Student: An arginine sits on a strand in the binding site of this target, an S1 motif domain-containing protein. How does the starting nanobody meet it and its neighbours?

Target: MEDRDKLLKWERFCGRLRVGDRVTGRVFKHEPYGVYVDIGEDFYGIVLVPMIRKEPRIRVEEYPAIGSSVTAVILAFSPNREMEYSYVSLSMKDIDG

Starting nanobody: QVQLQESGGGLVQAGGSLRLSCAASGNVSSIDAMGWYRQAPGKEREFVAGIIEDYLIYADSVKGRFTISRDNAKNTVYLQMNSLKPEDTAVYYCAAIEFPPRRSYWGQGTQVTVSS

The two are predicted to dock like this:
Amino acid sequence: MEDRDKLLKWERFCGRLRVGDRVTGRVFKHEPYGVYVDIGEDFYGIVLVPMIRKEPRIRVEEYPAIGSSVTAVILAFSPNREMEYSYVSLSMKDIDG
Amino acid sequence: QVQLQESGGGLVQAGGSLRLSCAASGNVSSIDAMGWYRQAPGKEREFVAGIIEDYLIYADSVKGRFTISRDNAKNTVYLQMNSLKPEDTAVYYCAAIEFPPRRSYWGQGTQVTVSS
Repeated sequence: MEDRDKLLKWERFCGRLRVGDRVTGRVFKHEPYGVYVDIGEDFYGIVLVPMIRKEPRIRVEEYPAIGSSVTAVILAFSPNREMEYSYVSLSMKDIDG
Repeated sequence: QVQLQESGGGLVQAGGSLRLSCAASGNVSSIDAMGWYRQAPGKEREFVAGIIEDYLIYADSVKGRFTISRDNAKNTVYLQMNSLKPEDTAVYYCAAIEFPPRRSYWGQGTQVTVSS
């Protein structure tokens, strides 16, 4: 029942944003593979380790801090109908500035 | 499905070294990242080291002492553990992840015991 409402929200969300768009968000969770970003929408973003910076060696303490604000570019929209909430794949290393 | 099998654990004196191996089998083409976690008695499982693409990731507690590597031809990930301390005593688990995290696969674990 709620999955149908979330799908409609997802479709409207994807209609407002596009791959390549810049978003600003706040880091709220660390995982070894990357960081989760609250972008002010019903759907969160994920920045995977290769998208944080170009250097091939990184420690978890070097990830953007939880609570910090980051700017990122949308790489992909990743719907997940089977198990989890849909999310947006983000990159921090393709930001000019 | 992916199966992970750890090996290389054992008993070692403080200051010694061990090399853990994790062989992946099954649908290995679906794996995006592999790594190691550990769990000491009475503690939560904690991340140790991981590899995603060409990127190497380490927990602060093991920096400079442990090295993760991969042999793509054998679908095997290694953890070289040097300068071992009694605090490194734990069951070490191999993990693999399909991105972004839709599925995680875990081995059964291998015991590492570091005596003083």

Tutor: The binder's CDR2 pairs its backbone with the strand carrying target Arg57 and rests side chains on target Val49 and Pro50, while CDR3 reaches target Tyr33 and Leu48. Numbering is sequential along each chain, not an antibody scheme. All structures and outcomes here come from computed models of the complex, not from measurements. Each variant is built from and compared with the reference, the best design so far.

Student: What happens with binder Tyr58 to Arg, Phe99 to Ser and Pro100 to Lys?

Tutor: The calculation strongly disfavors this variant and gives it no reliable pose. In the reference, Tyr58 hydrogen-bonds to target Arg57, Phe99 lies against target Tyr33 and Leu48, and Pro100 grazes target Tyr87. Placing a positive charge near an arginine and removing a nonpolar contact could both hurt.

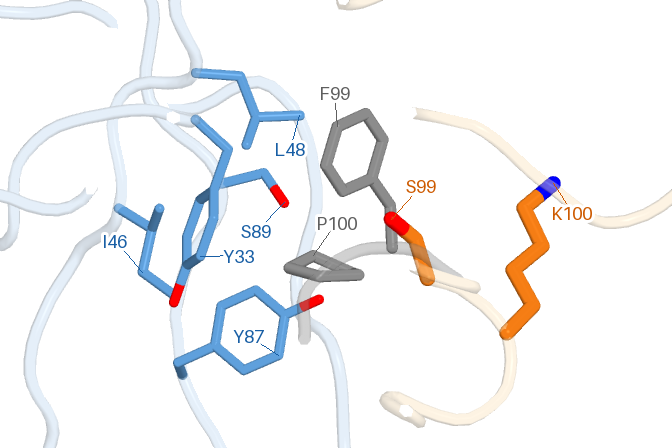
Phe99 to Ser and Pro100 to Lys are overlaid on the reference pose near target Tyr33, Leu48 and Tyr87, with old side chains gray, new ones orange and target residues blue. The close-ups each come from a single predicted structure, whose polar contacts are dashed; the text goes by what most predictions agree on, which may be fewer bonds.

Student: And Tyr55 to Gly, Phe99 to Met and Pro100 to Leu?

Tutor: This set is disfavored. Binder Tyr55, in CDR2, touches target Val49, Pro50, Glu55 and Pro56 and hydrogen-bonds to the backbone of target Lys54. Glycine has no side chain to do that, though the new pose is uncertain and the CDR3 substitutions may contribute.

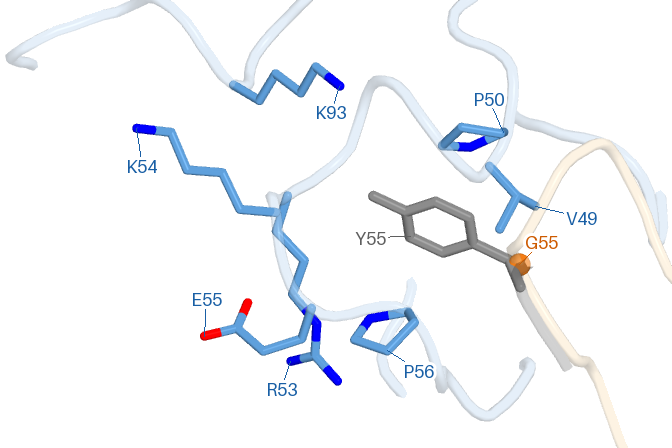
Tyr55 to Gly is shown with target Val49, Pro50, Lys54, Glu55 and Pro56.

Student: What about Phe99 to His alone?

Tutor: It is disfavored by the calculation. Histidine keeps a ring but is smaller and more polar, so it probably suits target Tyr33 and Leu48 less well. Its own contacts cannot be assigned with confidence.

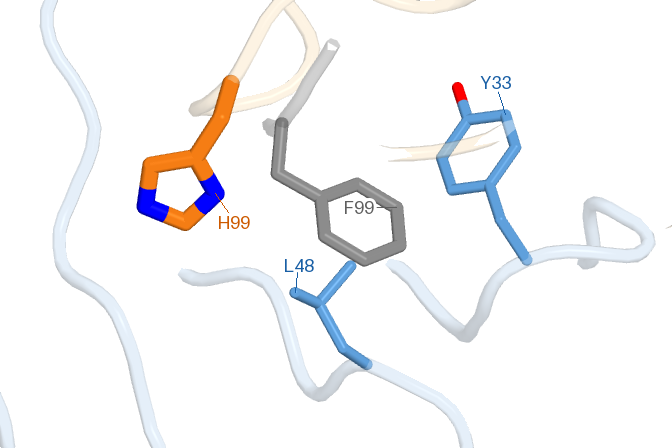
Phe99 to His is shown beside target Tyr33 and Leu48.

Student: How does Ile52 to Glu fare?

Tutor: It is strongly disfavored, with no dependable pose. Binder Ile52, in CDR2, sits against target Val49 and Pro50. A carboxylate there would presumably give up water without finding a charged partner.

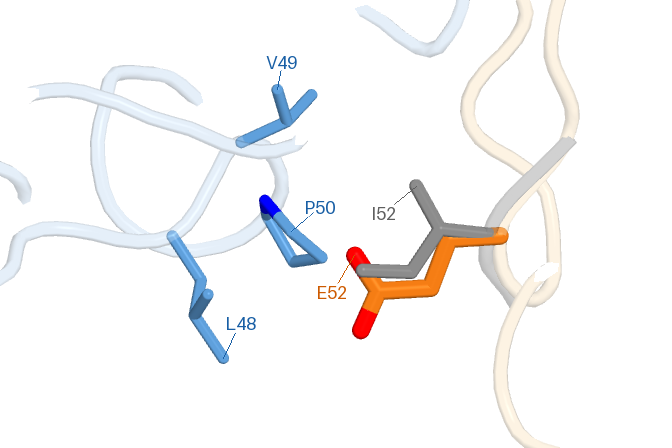
Ile52 to Glu is overlaid on the reference pose by target Leu48, Val49 and Pro50.

Student: And Ile52 to Asn, Glu53 to Val and Pro100 to Tyr?

Tutor: The calculation disfavors these by a wide margin. A polar group again replaces Ile52, Glu53's contact with target Pro50 is put at risk, and a bulky ring arrives near target Tyr87. Their effects cannot be separated, and the new arrangement is unresolved.

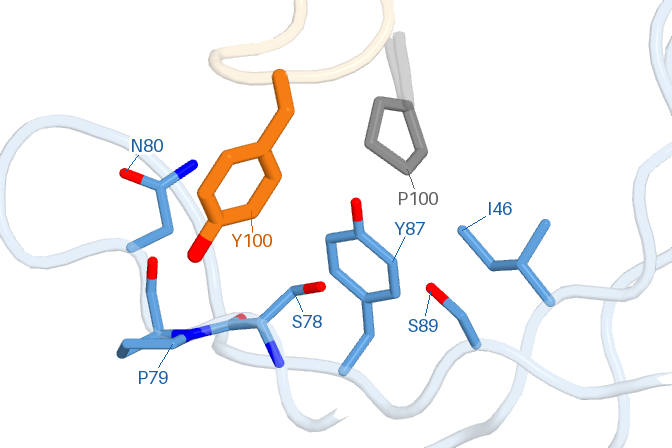
Pro100 to Tyr is overlaid on the reference pose near target Ile46, Asn80 and Tyr87.

Student: What of Ile52 to Leu, Tyr55 to Met, Ile57 to Leu and Phe99 to Pro?

Tutor: That variant is disfavored and cannot be placed reliably. The original residues together cover target Tyr33, Leu48, Val49 and Pro50. Since all the replacements are nonpolar, hydrophobicity alone seems insufficient, and shape probably matters too.

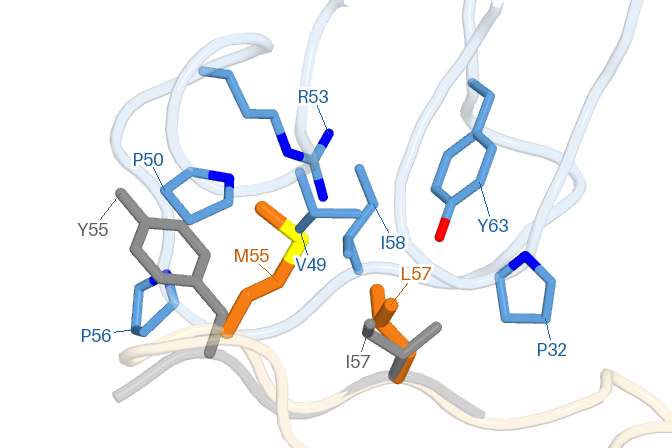
Tyr55 to Met and Ile57 to Leu are overlaid on the reference pose near target Val49, Pro50 and Pro56.

Student: And Ile57 to Leu by itself?

Tutor: Even that is disfavored. Binder Ile57, in CDR2, leans on target Val49. Moving the side chain's branch outward may spoil the fit, but there is no trustworthy pose to confirm it.

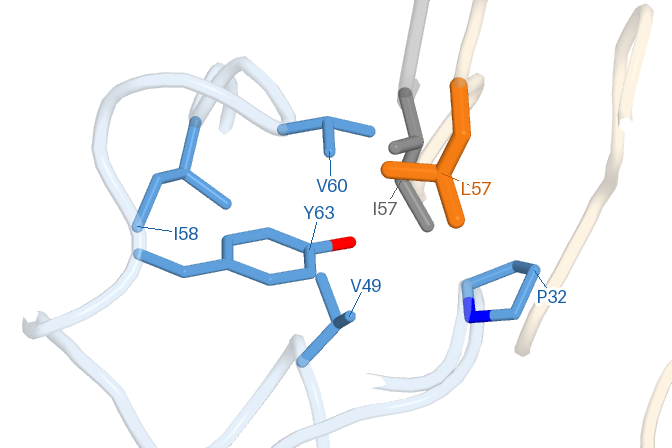
Ile57 to Leu is shown with target Pro32, Val49 and Ile58.

Student: What does Asp54 to Ser do?

Tutor: The calculation disfavors it. Binder Asp54, in CDR2, only brushes target Pro56, and the variant's placement is uncertain, so the contacts do not explain this result.

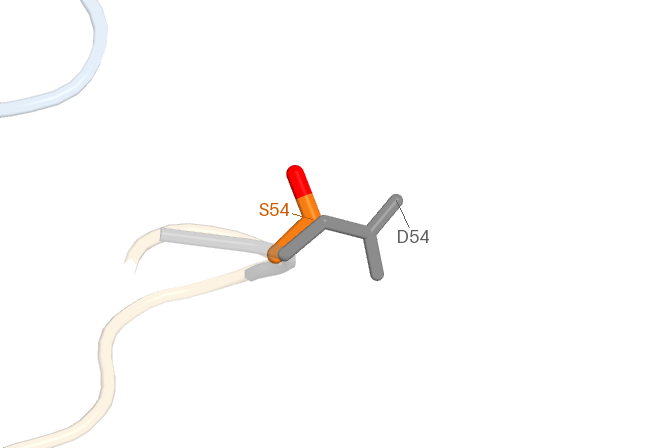
Asp54 to Ser is shown with no target residue close enough to draw.

Student: How about Ile57 to Val, Tyr58 to Gly, Pro100 to Ser and Pro101 to Asp?

Tutor: These are disfavored together, without a clear pose. Valine offers target Val49 less surface, and glycine cannot make Tyr58's side-chain bond to target Arg57. The CDR3 prolines make little or no contact, but losing them may loosen the loop.

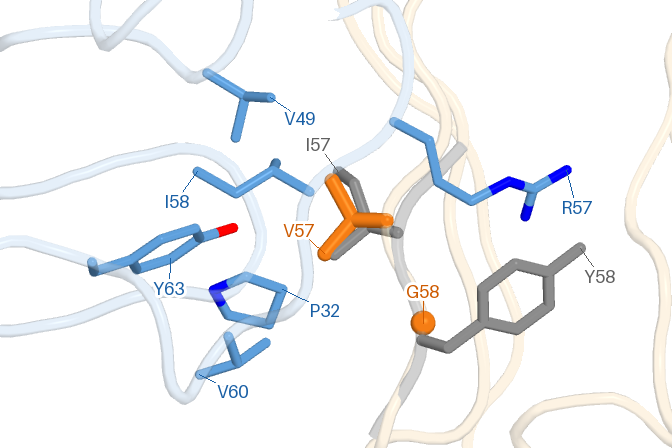
Ile57 to Val and Tyr58 to Gly are shown near target Val49, Arg57 and Ile58.

Student: And Leu56 to Glu?

Tutor: This is favored by the calculation and becomes the reference. Binder Leu56, in CDR2, makes backbone hydrogen bonds with target Pro56 and Ile58. Glutamate keeps them, lies along target Arg57 and forms a salt bridge with it, the likely source of the gain. Binder Tyr58 also adds a backbone bond to target Val60, extending the strand pairing.

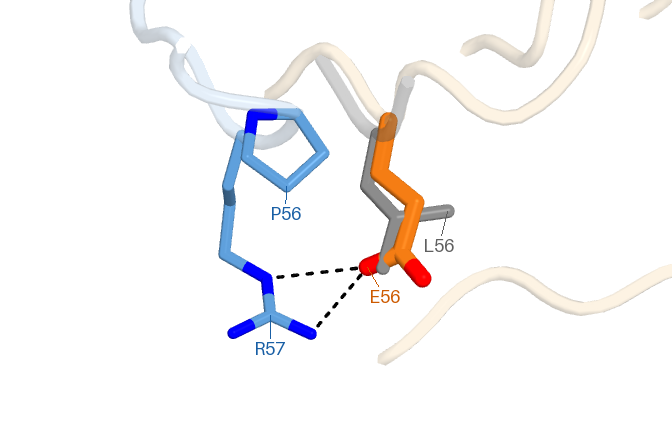
Leu56 to Glu is shown beside target Pro56 and Arg57.

Student: With Glu56 in place, what about Pro101 to Leu?

Tutor: It is disfavored. Pro101 has no stable contact, whereas leucine's backbone bonds to target Asn80. Binder Asp54 and Tyr55 also reach target Arg57, and binder Arg102 meets target Tyr36. However, Tyr55 leaves target Glu55 and Pro56, and binder Phe47 leaves target Val60. Those losses may outweigh the gains.

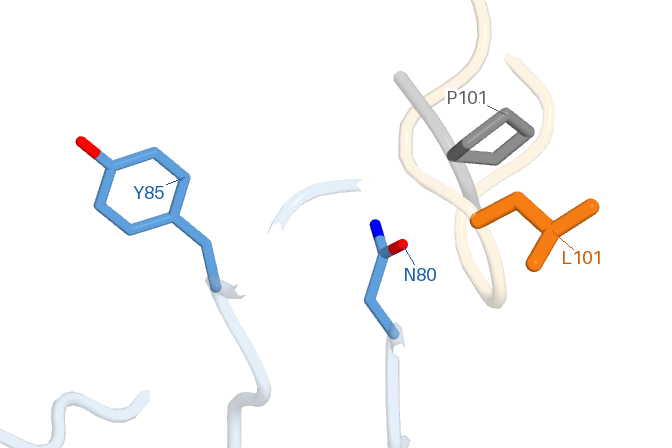
Pro101 to Leu is shown with target Asn80 and Tyr85.

Student: What about Tyr55 to Asp, Glu56 to Ile, Ile57 to Val and Arg102 to Leu?

Tutor: The calculation heavily disfavors them and finds no convincing pose. They remove Tyr55's ring and the charge that pairs with target Arg57, trim the side chain facing target Val49, and replace one touching target Tyr85. Several losses plausibly add up.

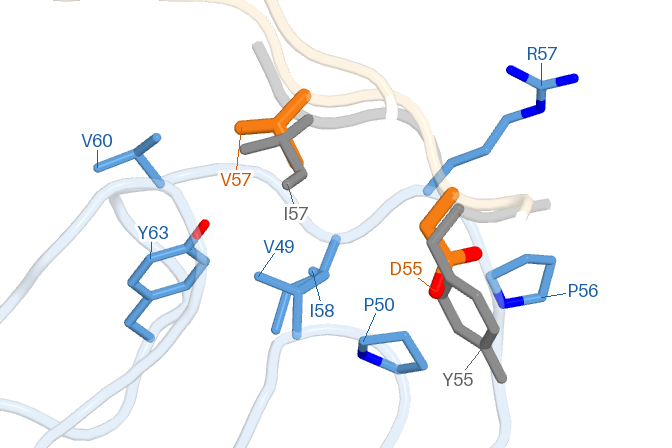
Tyr55 to Asp and Ile57 to Val are shown near target Val49, Pro50 and Pro56.

Student: And Ile57 to Tyr, Tyr58 to Phe and Ile97 to Leu?

Tutor: This variant is strongly favored, and all three substitutions enter the reference. Where Ile57 touches target Val49 and Ile58, tyrosine spans target Pro32, Tyr33 and Val49. Binder Phe58 keeps the strand pairing, and Leu97 in CDR3 still meets target Tyr33. Binder Glu53 loses target Pro50, and Tyr55 loses target Val49 and Lys54. The broader ring at 57 is a plausible explanation, but no variant isolates it.

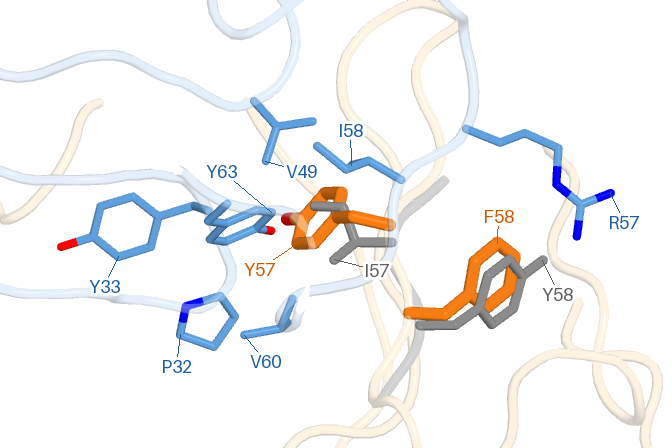
Ile57 to Tyr and Tyr58 to Phe are shown with target Pro32, Tyr33, Val49 and Arg57.

Student: What comes of Phe58 to Tyr, Phe99 to Leu, Pro101 to Leu and Arg102 to Gly?

Tutor: The calculation favors the set, making it the reference. Position 58 keeps its contacts. Leu99 touches target Tyr33 and Leu48, where Phe99 by now touches only Leu48, and Leu101 adds target Tyr87 to proline's contact with Tyr85. Binder Pro100 gains target Ile46 and a backbone hydrogen bond to target Tyr33, which binder Leu97 no longer touches. Position 102 has no lasting contact either way. Pro101 to Leu is disfavored alone in an earlier background, so its effect may depend on its neighbours.

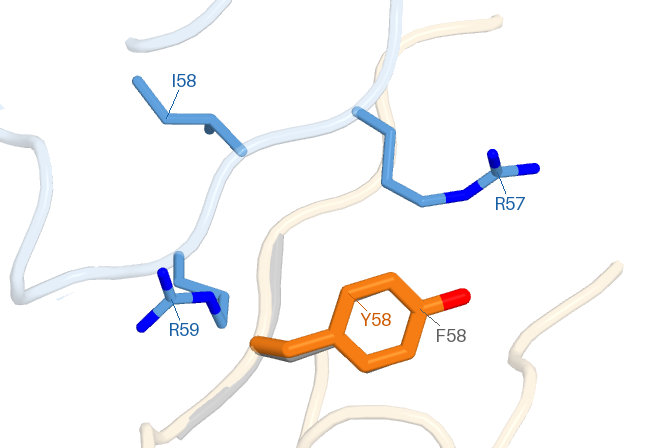
Phe58 to Tyr is shown beside target Arg57, Ile58 and Arg59.

Student: How do Ile52 to Val, Tyr55 to Asn and Leu101 to Met fare?

Tutor: They are strongly disfavored, leaving the pose in doubt. Binder Ile52 and Tyr55 both rest on target Pro50, and smaller residues probably cover it poorly. Methionine may also fit target Tyr85 and Tyr87 differently.

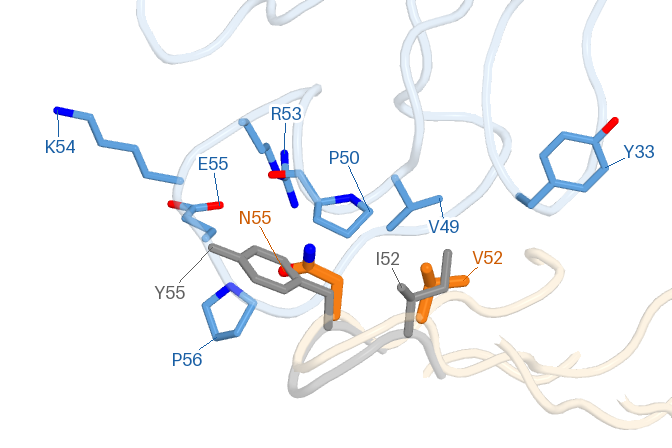
Tyr55 to Asn and Ile52 to Val are overlaid on the reference pose near target Pro50, Glu55 and Pro56.

Student: And Val28 to Thr, Glu56 to Leu, Tyr57 to Ile and Leu99 to Phe?

Tutor: The calculation sharply disfavors this variant, whose placement is unreliable. Val28, in CDR1, has no consistent contact. The other substitutions restore starting residues, giving up the salt bridge to target Arg57 and the ring over target Pro32 and Tyr33, which may explain the drop.

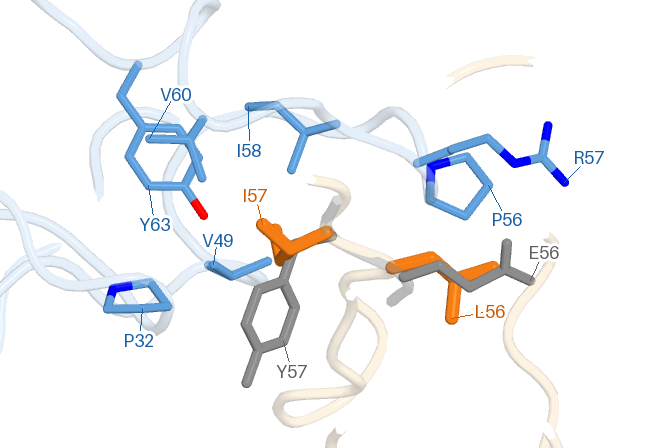
Tyr57 to Ile and Glu56 to Leu are overlaid on the reference pose near target Pro32, Val49 and Arg57.

Student: What about Glu56 to Asp?

Tutor: It is disfavored. Aspartate keeps the salt bridge to target Arg57 but loses the backbone bonds to target Pro56 and Ile58. Binder Tyr55 shifts from target Glu55 and Pro56 to Val49 and Arg57, binder Asp54 gains a backbone bond to that arginine, and binder Phe47 leaves target Val60. The shorter acid may reach its partner only by pulling CDR2 out of position.

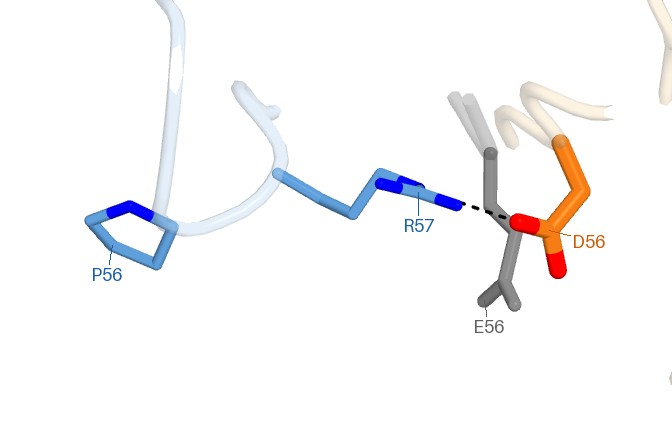
Glu56 to Asp is shown beside target Pro56 and Arg57.

Student: Which design is best overall?

Tutor: The standing reference, which the calculation strongly favors over the start and models with a confident interface. It carries Leu56 to Glu, Ile57 to Tyr, Ile97 to Leu, Phe99 to Leu, Pro101 to Leu and Arg102 to Gly.

Final nanobody: QVQLQESGGGLVQAGGSLRLSCAASGNVSSIDAMGWYRQAPGKEREFVAGIIEDYEYYADSVKGRFTISRDNAKNTVYLQMNSLKPEDTAVYYCAALELPLGRSYWGQGTQVTVSS

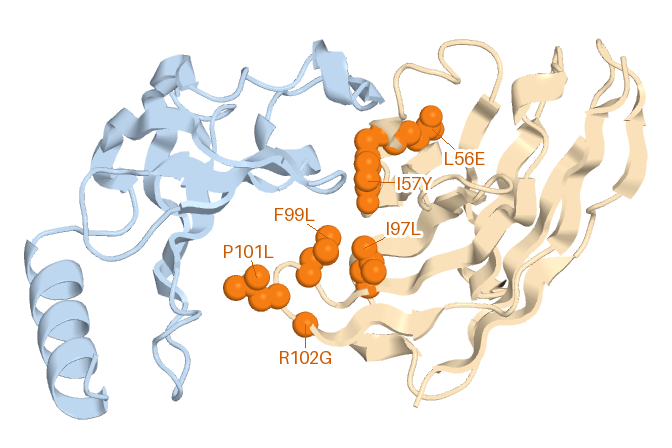
The whole final complex shows the target in pale blue and the binder in pale orange, with side chains that differ from the start as orange spheres.

Student: So what does this target want from a binder?

Tutor: The predictions favor a CDR2 whose backbone, at positions 56 and 58, pairs with target Pro56, Ile58 and Val60. The clearest side-chain preference is glutamate at 56, facing target Arg57, with tyrosine or phenylalanine at 58 lying against the same arginine. Binder Ile52 and Tyr55 cover target Pro50, while binder Tyr57 spreads across target Pro32, Tyr33 and Val49.

In CDR3, the favored design sets nonpolar Leu99, Pro100 and Leu101 against target Tyr33, Ile46, Leu48, Tyr85 and Tyr87, although these leucines, like Tyr57, are supported only in combinations. In the framework, Phe47 meets target Pro32 and Val60, and Asp60 forms a salt bridge with target Arg59, but neither is varied.

The predictions argue against an acid at 52, aspartate at 56, leucine at 57, histidine at 99 and, for unclear reasons, serine at 54. Every variant replacing Tyr55 is also disfavored, always alongside other substitutions. A new contact appears to help predicted binding most when the existing CDR2 strand pairing and its hold on target Pro56 survive.